Changing a minibinder against a minor tail protein

The starting design is a 66-residue minibinder that lays two strands along the strands of its target, a minor tail protein from a marine sediment metagenome. A helix and the loop after it add charged contacts alongside.

Target: MAKGDLTVFEEFALDIGSKLHQLDTDTHKLALIQTAAETGAVVATNASPTWGDFSAAEVASGNGYATGGETVASTALTEAAGVAKFDGADVTWSQNASGFTNARSAILYSSTATSSNAICYVDLGSSNVSLQDGDITVAWNASGILTITVS

Starting binder: MILIDVFYSYVFDYKGGKLKEFDGDEEEAVTAYRSLKKKGTKTSPELLKALKEYIEENYEDFELDD

Co-folded model of the target and the binder:
Amino acid sequence: MAKGDLTVFEEFALDIGSKLHQLDTDTHKLALIQTAAETGAVVATNASPTWGDFSAAEVASGNGYATGGETVASTALTEAAGVAKFDGADVTWSQNASGFTNARSAILYSSTATSSNAICYVDLGSSNVSLQDGDITVAWNASGILTITVS
Amino acid sequence: MILIDVFYSYVFDYKGGKLKEFDGDEEEAVTAYRSLKKKGTKTSPELLKALKEYIEENYEDFELDD
Repeated sequence: MAKGDLTVFEEFALDIGSKLHQLDTDTHKLALIQTAAETGAVVATNASPTWGDFSAAEVASGNGYATGGETVASTALTEAAGVAKFDGADVTWSQNASGFTNARSAILYSSTATSSNAICYVDLGSSNVSLQDGDITVAWNASGILTITVS
Repeated sequence: MILIDVFYSYVFDYKGGKLKEFDGDEEEAVTAYRSLKKKGTKTSPELLKALKEYIEENYEDFELDD
């Protein structure tokens, strides 16, 4: 796994078929946690990934970071030619001299889902990421966060 | 067949409008810049400027648009 790698939880495939996500209208949040990607609950095979699985490892709140993470603005689900694209705006946390020092992964989840079901995790790299050192941006690919393709 | 495809996201650490470092090589940095530029209003102009300046300061082999 490398910095910026995005992994969708396997359970997401069940969750979309079970009406647990409404990708076009849910509020989505991106939250930062101390647990490294591919460690503990931060694995694709997590059997029931919800924000509650990760919140004990959330980075310290305050000083530029709000508990539960930032809302991903402008999320949309659009379709062309059998490809549904889930997309959104980039997420930035602004440098703060008293901010968290130890982010290792990010969790994208549906905060309006009844159980706050998680969609994917983003690897923030092999070293702790500190808000004290500068702004942090997670930027989505131009092709979207994910696509669902019928072929 | 139905596939869920995912795409590489980009994680940037920067201070005072300057990118501290980029975790990747020259080609990866240029690819990130081009991908982010396509996003228009969904991407921060400050990030695009910082990444462009980082590429120009550290790499010389690529022509960036505009």

Every structure and outcome here is computed, and no binding has been measured. Each round alters the working design, the best binder so far. Residues belong to the binder unless marked as the target's.

What does S9→T/F12→Y/S35→G do? S9 touches target G4 and W140, F12 pairs backbones with target T137, and S35 hydrogen-bonds to target A142.

Result: predicted binding is about the same, so the working design stays. T9 reaches target V122 but drops a hydrogen bond, and G35 loses its own. Small gains and losses may cancel.

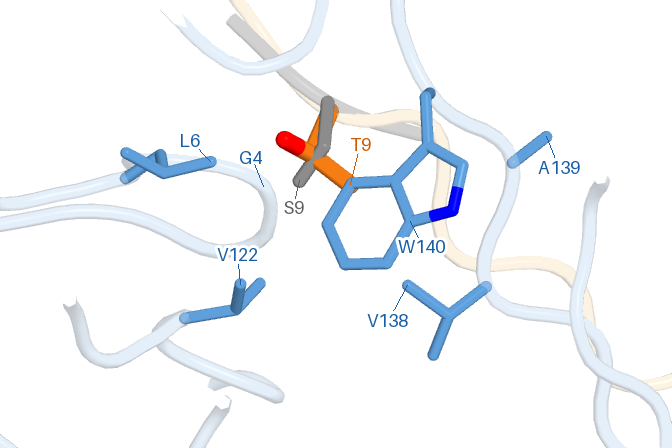
S9→T near target G4, V122 and W140, with the old side chain gray, the new one orange and target residues blue. The close-ups each come from a single predicted structure, whose polar contacts are dashed; the discussion ignores those that don't recur across predictions.

How about I2→Y/I4→L/Y14→N? I2 grazes the target's last strand, I4 rests on target F12 and A13, and Y14 contacts target D135 and T137.

Result: this variant is predicted to bind worse. The model cannot place it reliably, so no contacts explain the loss.

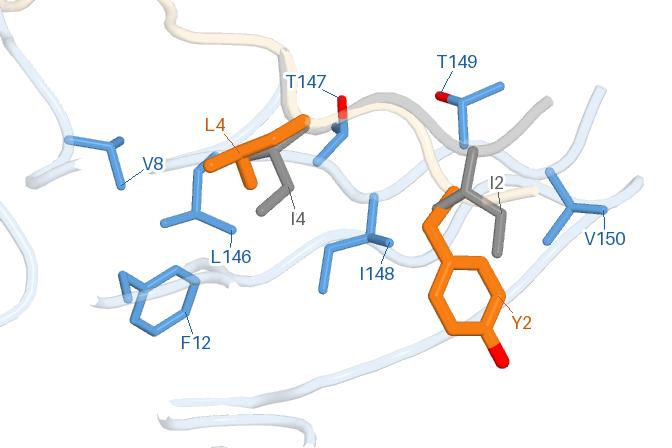
I4→L and I2→Y near target V8, F12 and I148.

What happens with L3→N/Y10→L/D23→P/S35→I? L3 pairs with target T149, Y10 hydrogen-bonds to target A139 and N141, D23 touches target K3, and S35 bonds to target A142.

Result: it is less likely to bind, by the model, and its position is uncertain. Losing the ring at 10 or putting a beta-branched residue, one that forks near the backbone, in the helix could be responsible.

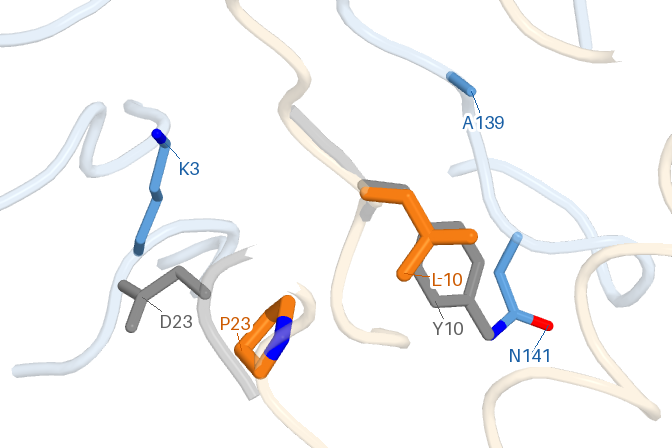
Y10→L and D23→P near target K3, A139 and N141.

What of the polar set L3→R/Y8→N/V11→S/S35→N? L3 and S35 bond to target T149 and A142, Y8 covers target G4 and D5, and V11 sits against target K3 and L124.

Result: predicted binding is essentially level, and nothing is kept. N8 gains hydrogen bonds to target D5 and L6, and N35 to target N141, while S11 leaves target L124. New bonds perhaps offset lost packing.

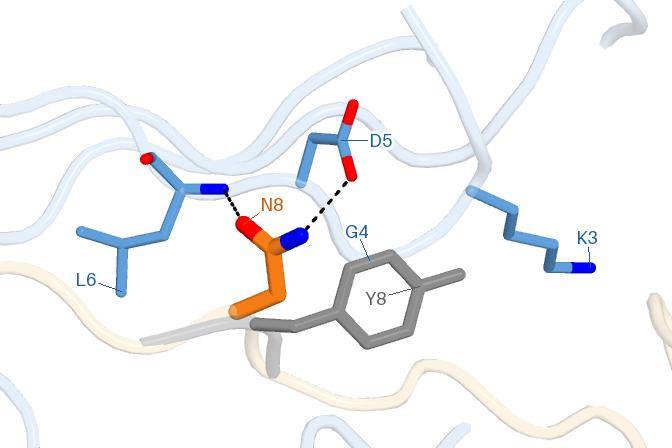
Y8→N beside target K3, G4, D5 and L6.

How does I4→V/V11→Q/F12→S fare? I4 meets target F12 and A13, V11 meets target K3 and L124, and binder F12 pairs with target T137.

Result: the variant is predicted to bind worse, with no dependable placement. All three changes reduce hydrophobic character in the strands, a plausible cause.

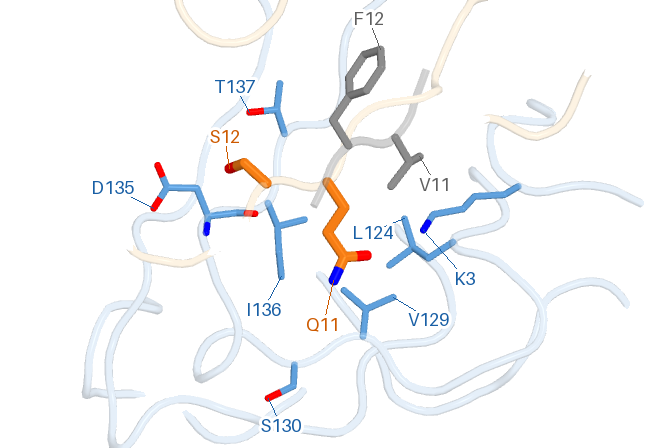
V11→Q and F12→S, laid onto the earlier design's pose, near target K3, L124 and T137.

And L3→F/V11→L/F12→Y/Y14→F? L3, F12 and Y14 pair with target T149, T137 and D135, and V11 leans on target K3 and L124.

Result: by the model, it is less likely to bind. These fairly conservative swaps yield no convincing complex, and the cause is unclear.

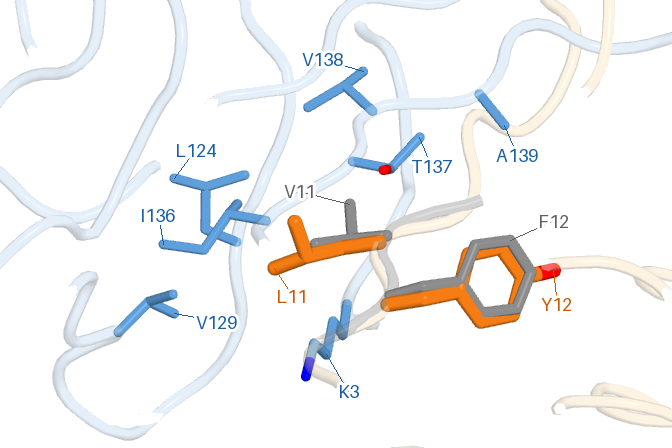
V11→L and F12→Y near target K3, L124 and T137.

What comes of M1→G/V6→N/S9→A? M1 bonds to target S151, V6 lies against target L6 and V8, and S9 contacts target G4 and W140.

Result: this is predicted to bind better and becomes the working design. N6 keeps valine's contacts and adds a hydrogen bond to the backbone of target L6, while F7 newly pairs with target I145. A better-seated first strand may outweigh bonds lost at Y14 and K20, though no single change can be credited.

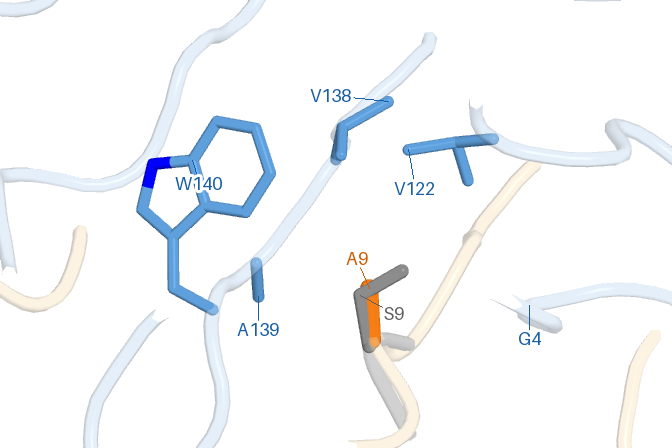
S9→A near target G4, V122 and W140.

Where does D5→T/Y8→Q/D13→I/K39→R lead? The backbones of D5 and Y8 bond to target T147 and N141. D13 and K39 form salt bridges with target K3 and D90.

Result: it is more likely to bind, by the model, and all four changes carry forward. I13 gives up the salt bridge and packs against target V129, D133 and G134. R39 bridges both target D87 and D90 and adds a bond to the backbone of target G88. Arginine's broad, positive tip probably suits this acidic patch, though its contribution is not isolated.

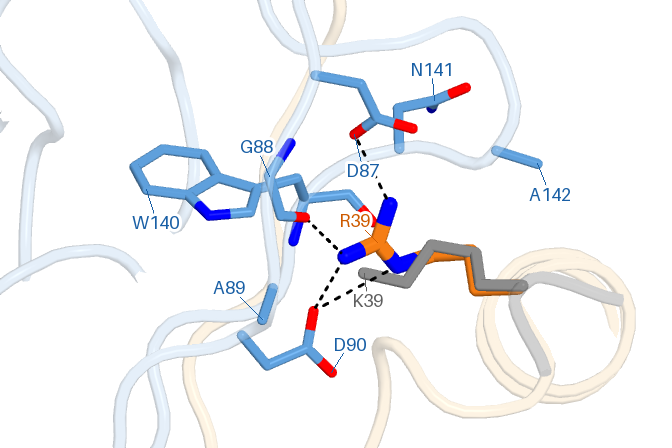
K39→R among target D87, G88, D90 and W140.

What about Y10→H/D23→Y/L47→M? The old residues contact target A139, K3 and T137, respectively.

Result: the variant is predicted to bind far worse. Those contacts survive, while A9, Y14 and K42 lose touch with target V122, T137 and A89. Such modest shifts do not readily explain the drop.

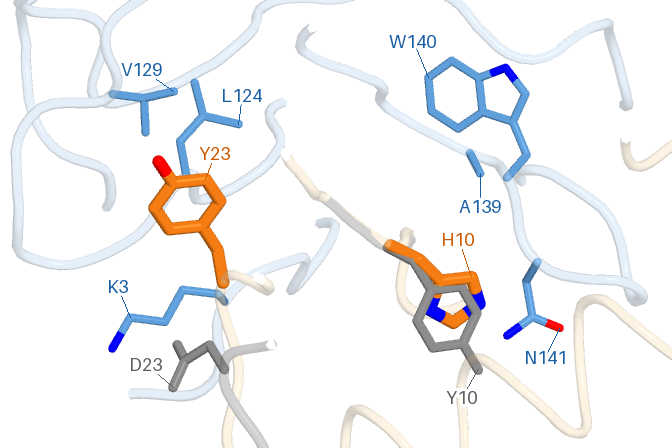
Y10→H and D23→Y near target K3, A139 and N141.

How does T5→D/N6→V/I13→Q/Y14→P compare? T5 pairs with target T147, N6 bonds to target L6, I13 lies on the target loop around G134, and Y14 holds target D135 and T137.

Result: predicted binding hardly moves, and the working design stands. V6 loses asparagine's hydrogen bond, but Q13 bonds to the backbone of target S130 and G134, possibly compensating. P14 still pairs with target D135, suggesting that tyrosine is dispensable there.

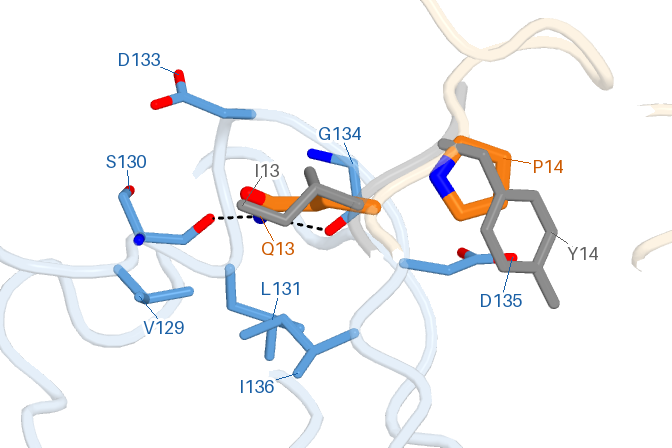
I13→Q and Y14→P near target S130, G134 and D135.

What follows from T5→G/F7→Y/A9→G/K20→R? T5 pairs with target T147, F7 nestles against target N141, S143, L146 and T147, A9 touches target V122 and W140, and K20 brushes target D133.

Result: it is about as likely to bind, by the model, and is not adopted. Y7 and R20 add hydrogen bonds to target T147 and D133. Lost packing at G9 and lost pairing with target I145 may balance them.

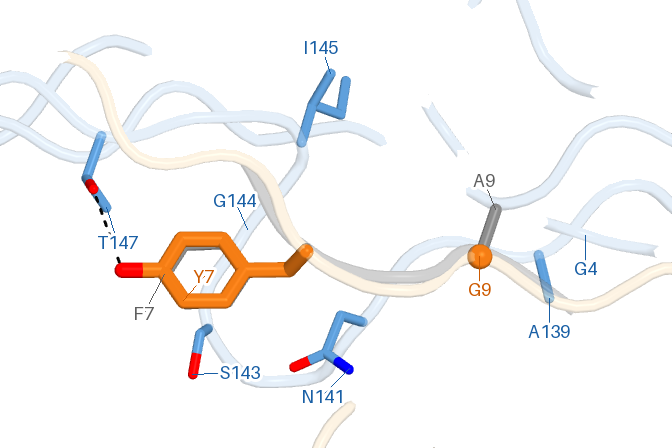
F7→Y and A9→G near target G4, I145 and T147.

What does G1→L/T5→S/R39→Y bring? G1 and T5 pair with target S151 and T147, and R39 engages target D87 and D90.

Result: this one is far less likely to bind, by the model. L1 and S5 stay paired. Y39 bonds to target K85 but forfeits both salt bridges, and K42 loses its backbone bond to target D90. The missing positive charge is the likeliest cause.

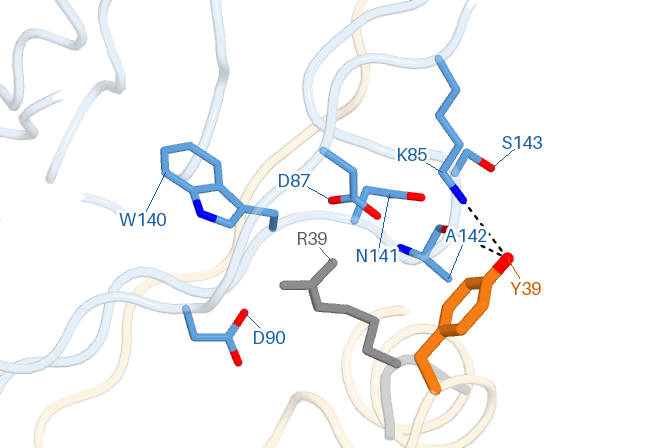
R39→Y near target K85, D87 and D90.

How about F7→I/V11→E/S35→I? F7 pairs with target I145 and packs around it, V11 touches target K3 and L124, and S35 bonds to target A142.

Result: it is predicted to bind far worse, and no trustworthy arrangement emerges. Suspects include the lost ring, a charge beside target L124, and isoleucine in the helix again.

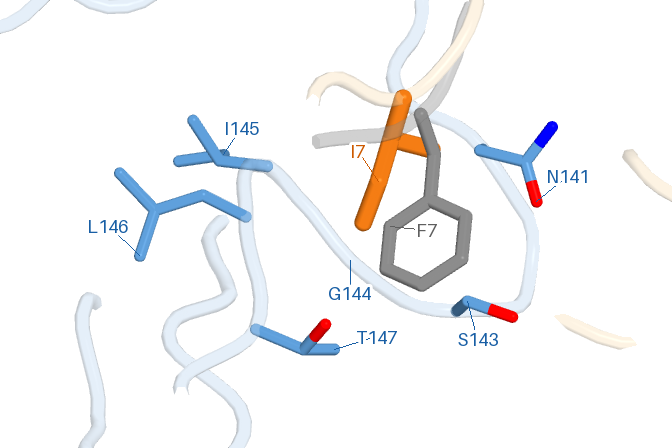
F7→I near target N141, S143, L146 and T147.

What happens with Y10→K/F12→S/S35→T? Y10 and F12 pair with target A139 and T137, and S35 meets target A142.

Result: binding is far less likely, by the model, which cannot settle on a placement. The two rings may support the strand even though its bonds to the target run through the backbone, and threonine again puts a beta branch in the helix.

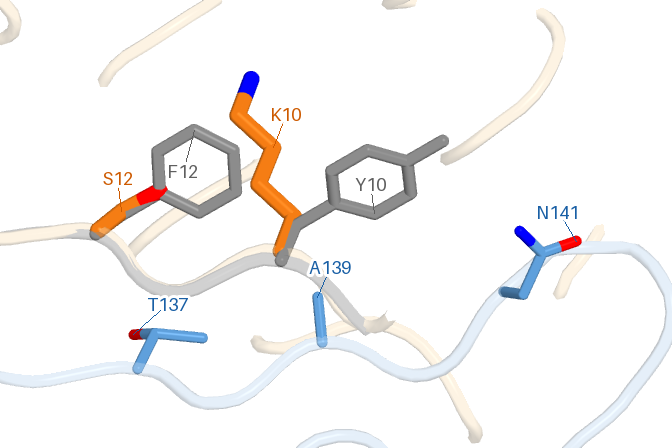
Y10→K and F12→S near target T137, A139 and N141.

And G1→N/I13→N/L36→G? G1 pairs with target S151, I13 rests on target V129, D133 and G134, and L36 skims target D90, A139 and W140.

Result: the variant is predicted to bind far worse. N13 trades packing for bonds to the backbone of target G134 and D135, and G36 makes no lasting contact. Since polar glutamine is tolerated at 13, glycine loosening the helix may be part of the reason.

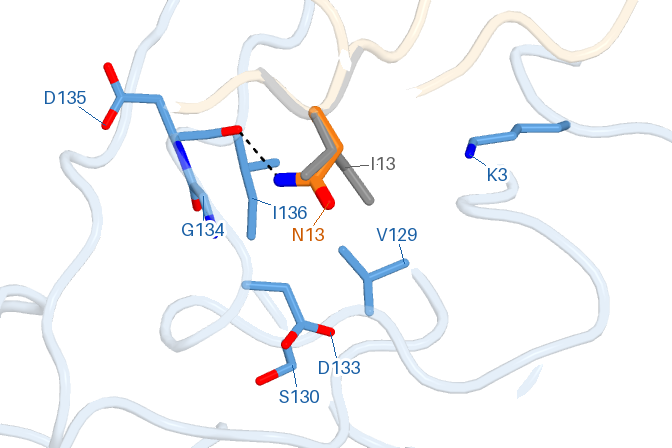
I13→N near target V129, G134 and D135.

What does L3→H/V11→I/Y14→K do? L3 pairs with target T149, V11 contacts target K3 and L124, and Y14 bonds to target D135 and T137.

Result: it is predicted to bind better and becomes the working design. H3 stays paired, I11 extends to target G4 and V138, and K14 forms a salt bridge with target D135. Fuller packing and matched charges may together outweigh contacts lost at A9 and I13.

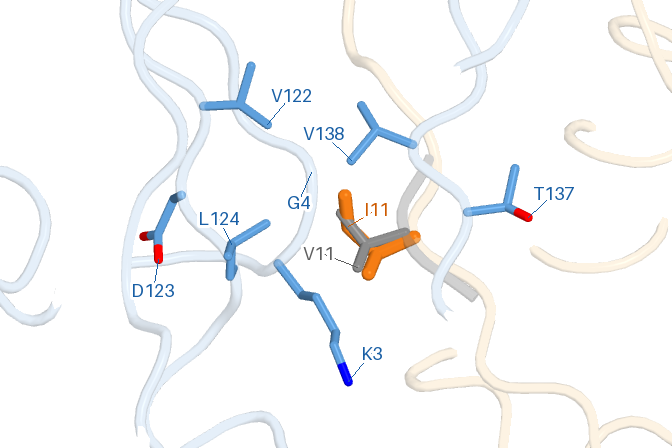
V11→I among target K3, G4, L124 and V138.

That design is the best overall, predicted to bind far better than the start and with a confidently modelled interface. It carries M1→G/L3→H/D5→T/V6→N/Y8→Q/S9→A/V11→I/D13→I/Y14→K/K39→R.

Final binder: GIHITNFQAYIFIKKGGKLKEFDGDEEEAVTAYRSLKKRGTKTSPELLKALKEYIEENYEDFELDD

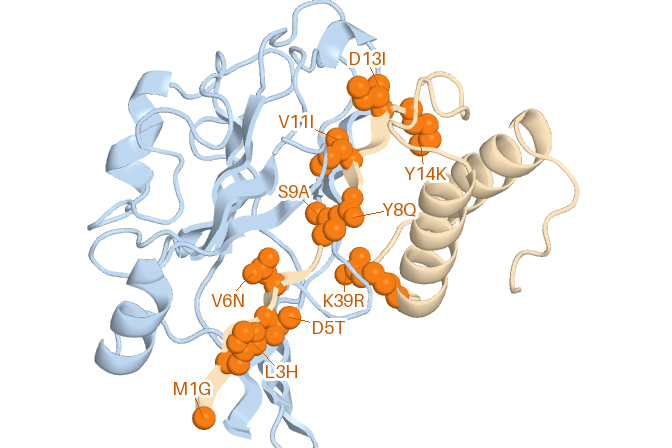
The final complex, with the target pale blue, the binder pale orange and changed side chains as orange spheres.

What does this target want? Changes come in groups, so preferences at single positions are inferences. The predictions favor two binder strands pairing with the target's backbone between D135 and S151. Along them, they favor isoleucine at 4 and 11 for hydrophobic packing, aromatic rings at 7, 10 and 12, and a small residue at 9. Asparagine at 6 and isoleucine at 13 fit but appear replaceable, and positions 3, 5 and 8 accept varied side chains. Positive residues suit the acidic patches: R39 and K42 by target D87 and D90, and K14 by target D135.

The predictions argue against replacing I4 or Y10, removing the ring at 7 or 12, putting leucine, glutamine or glutamate at 11, or losing the charge at 39. They also disfavor designs whose helix has a beta-branched residue at 35 or glycine at 36.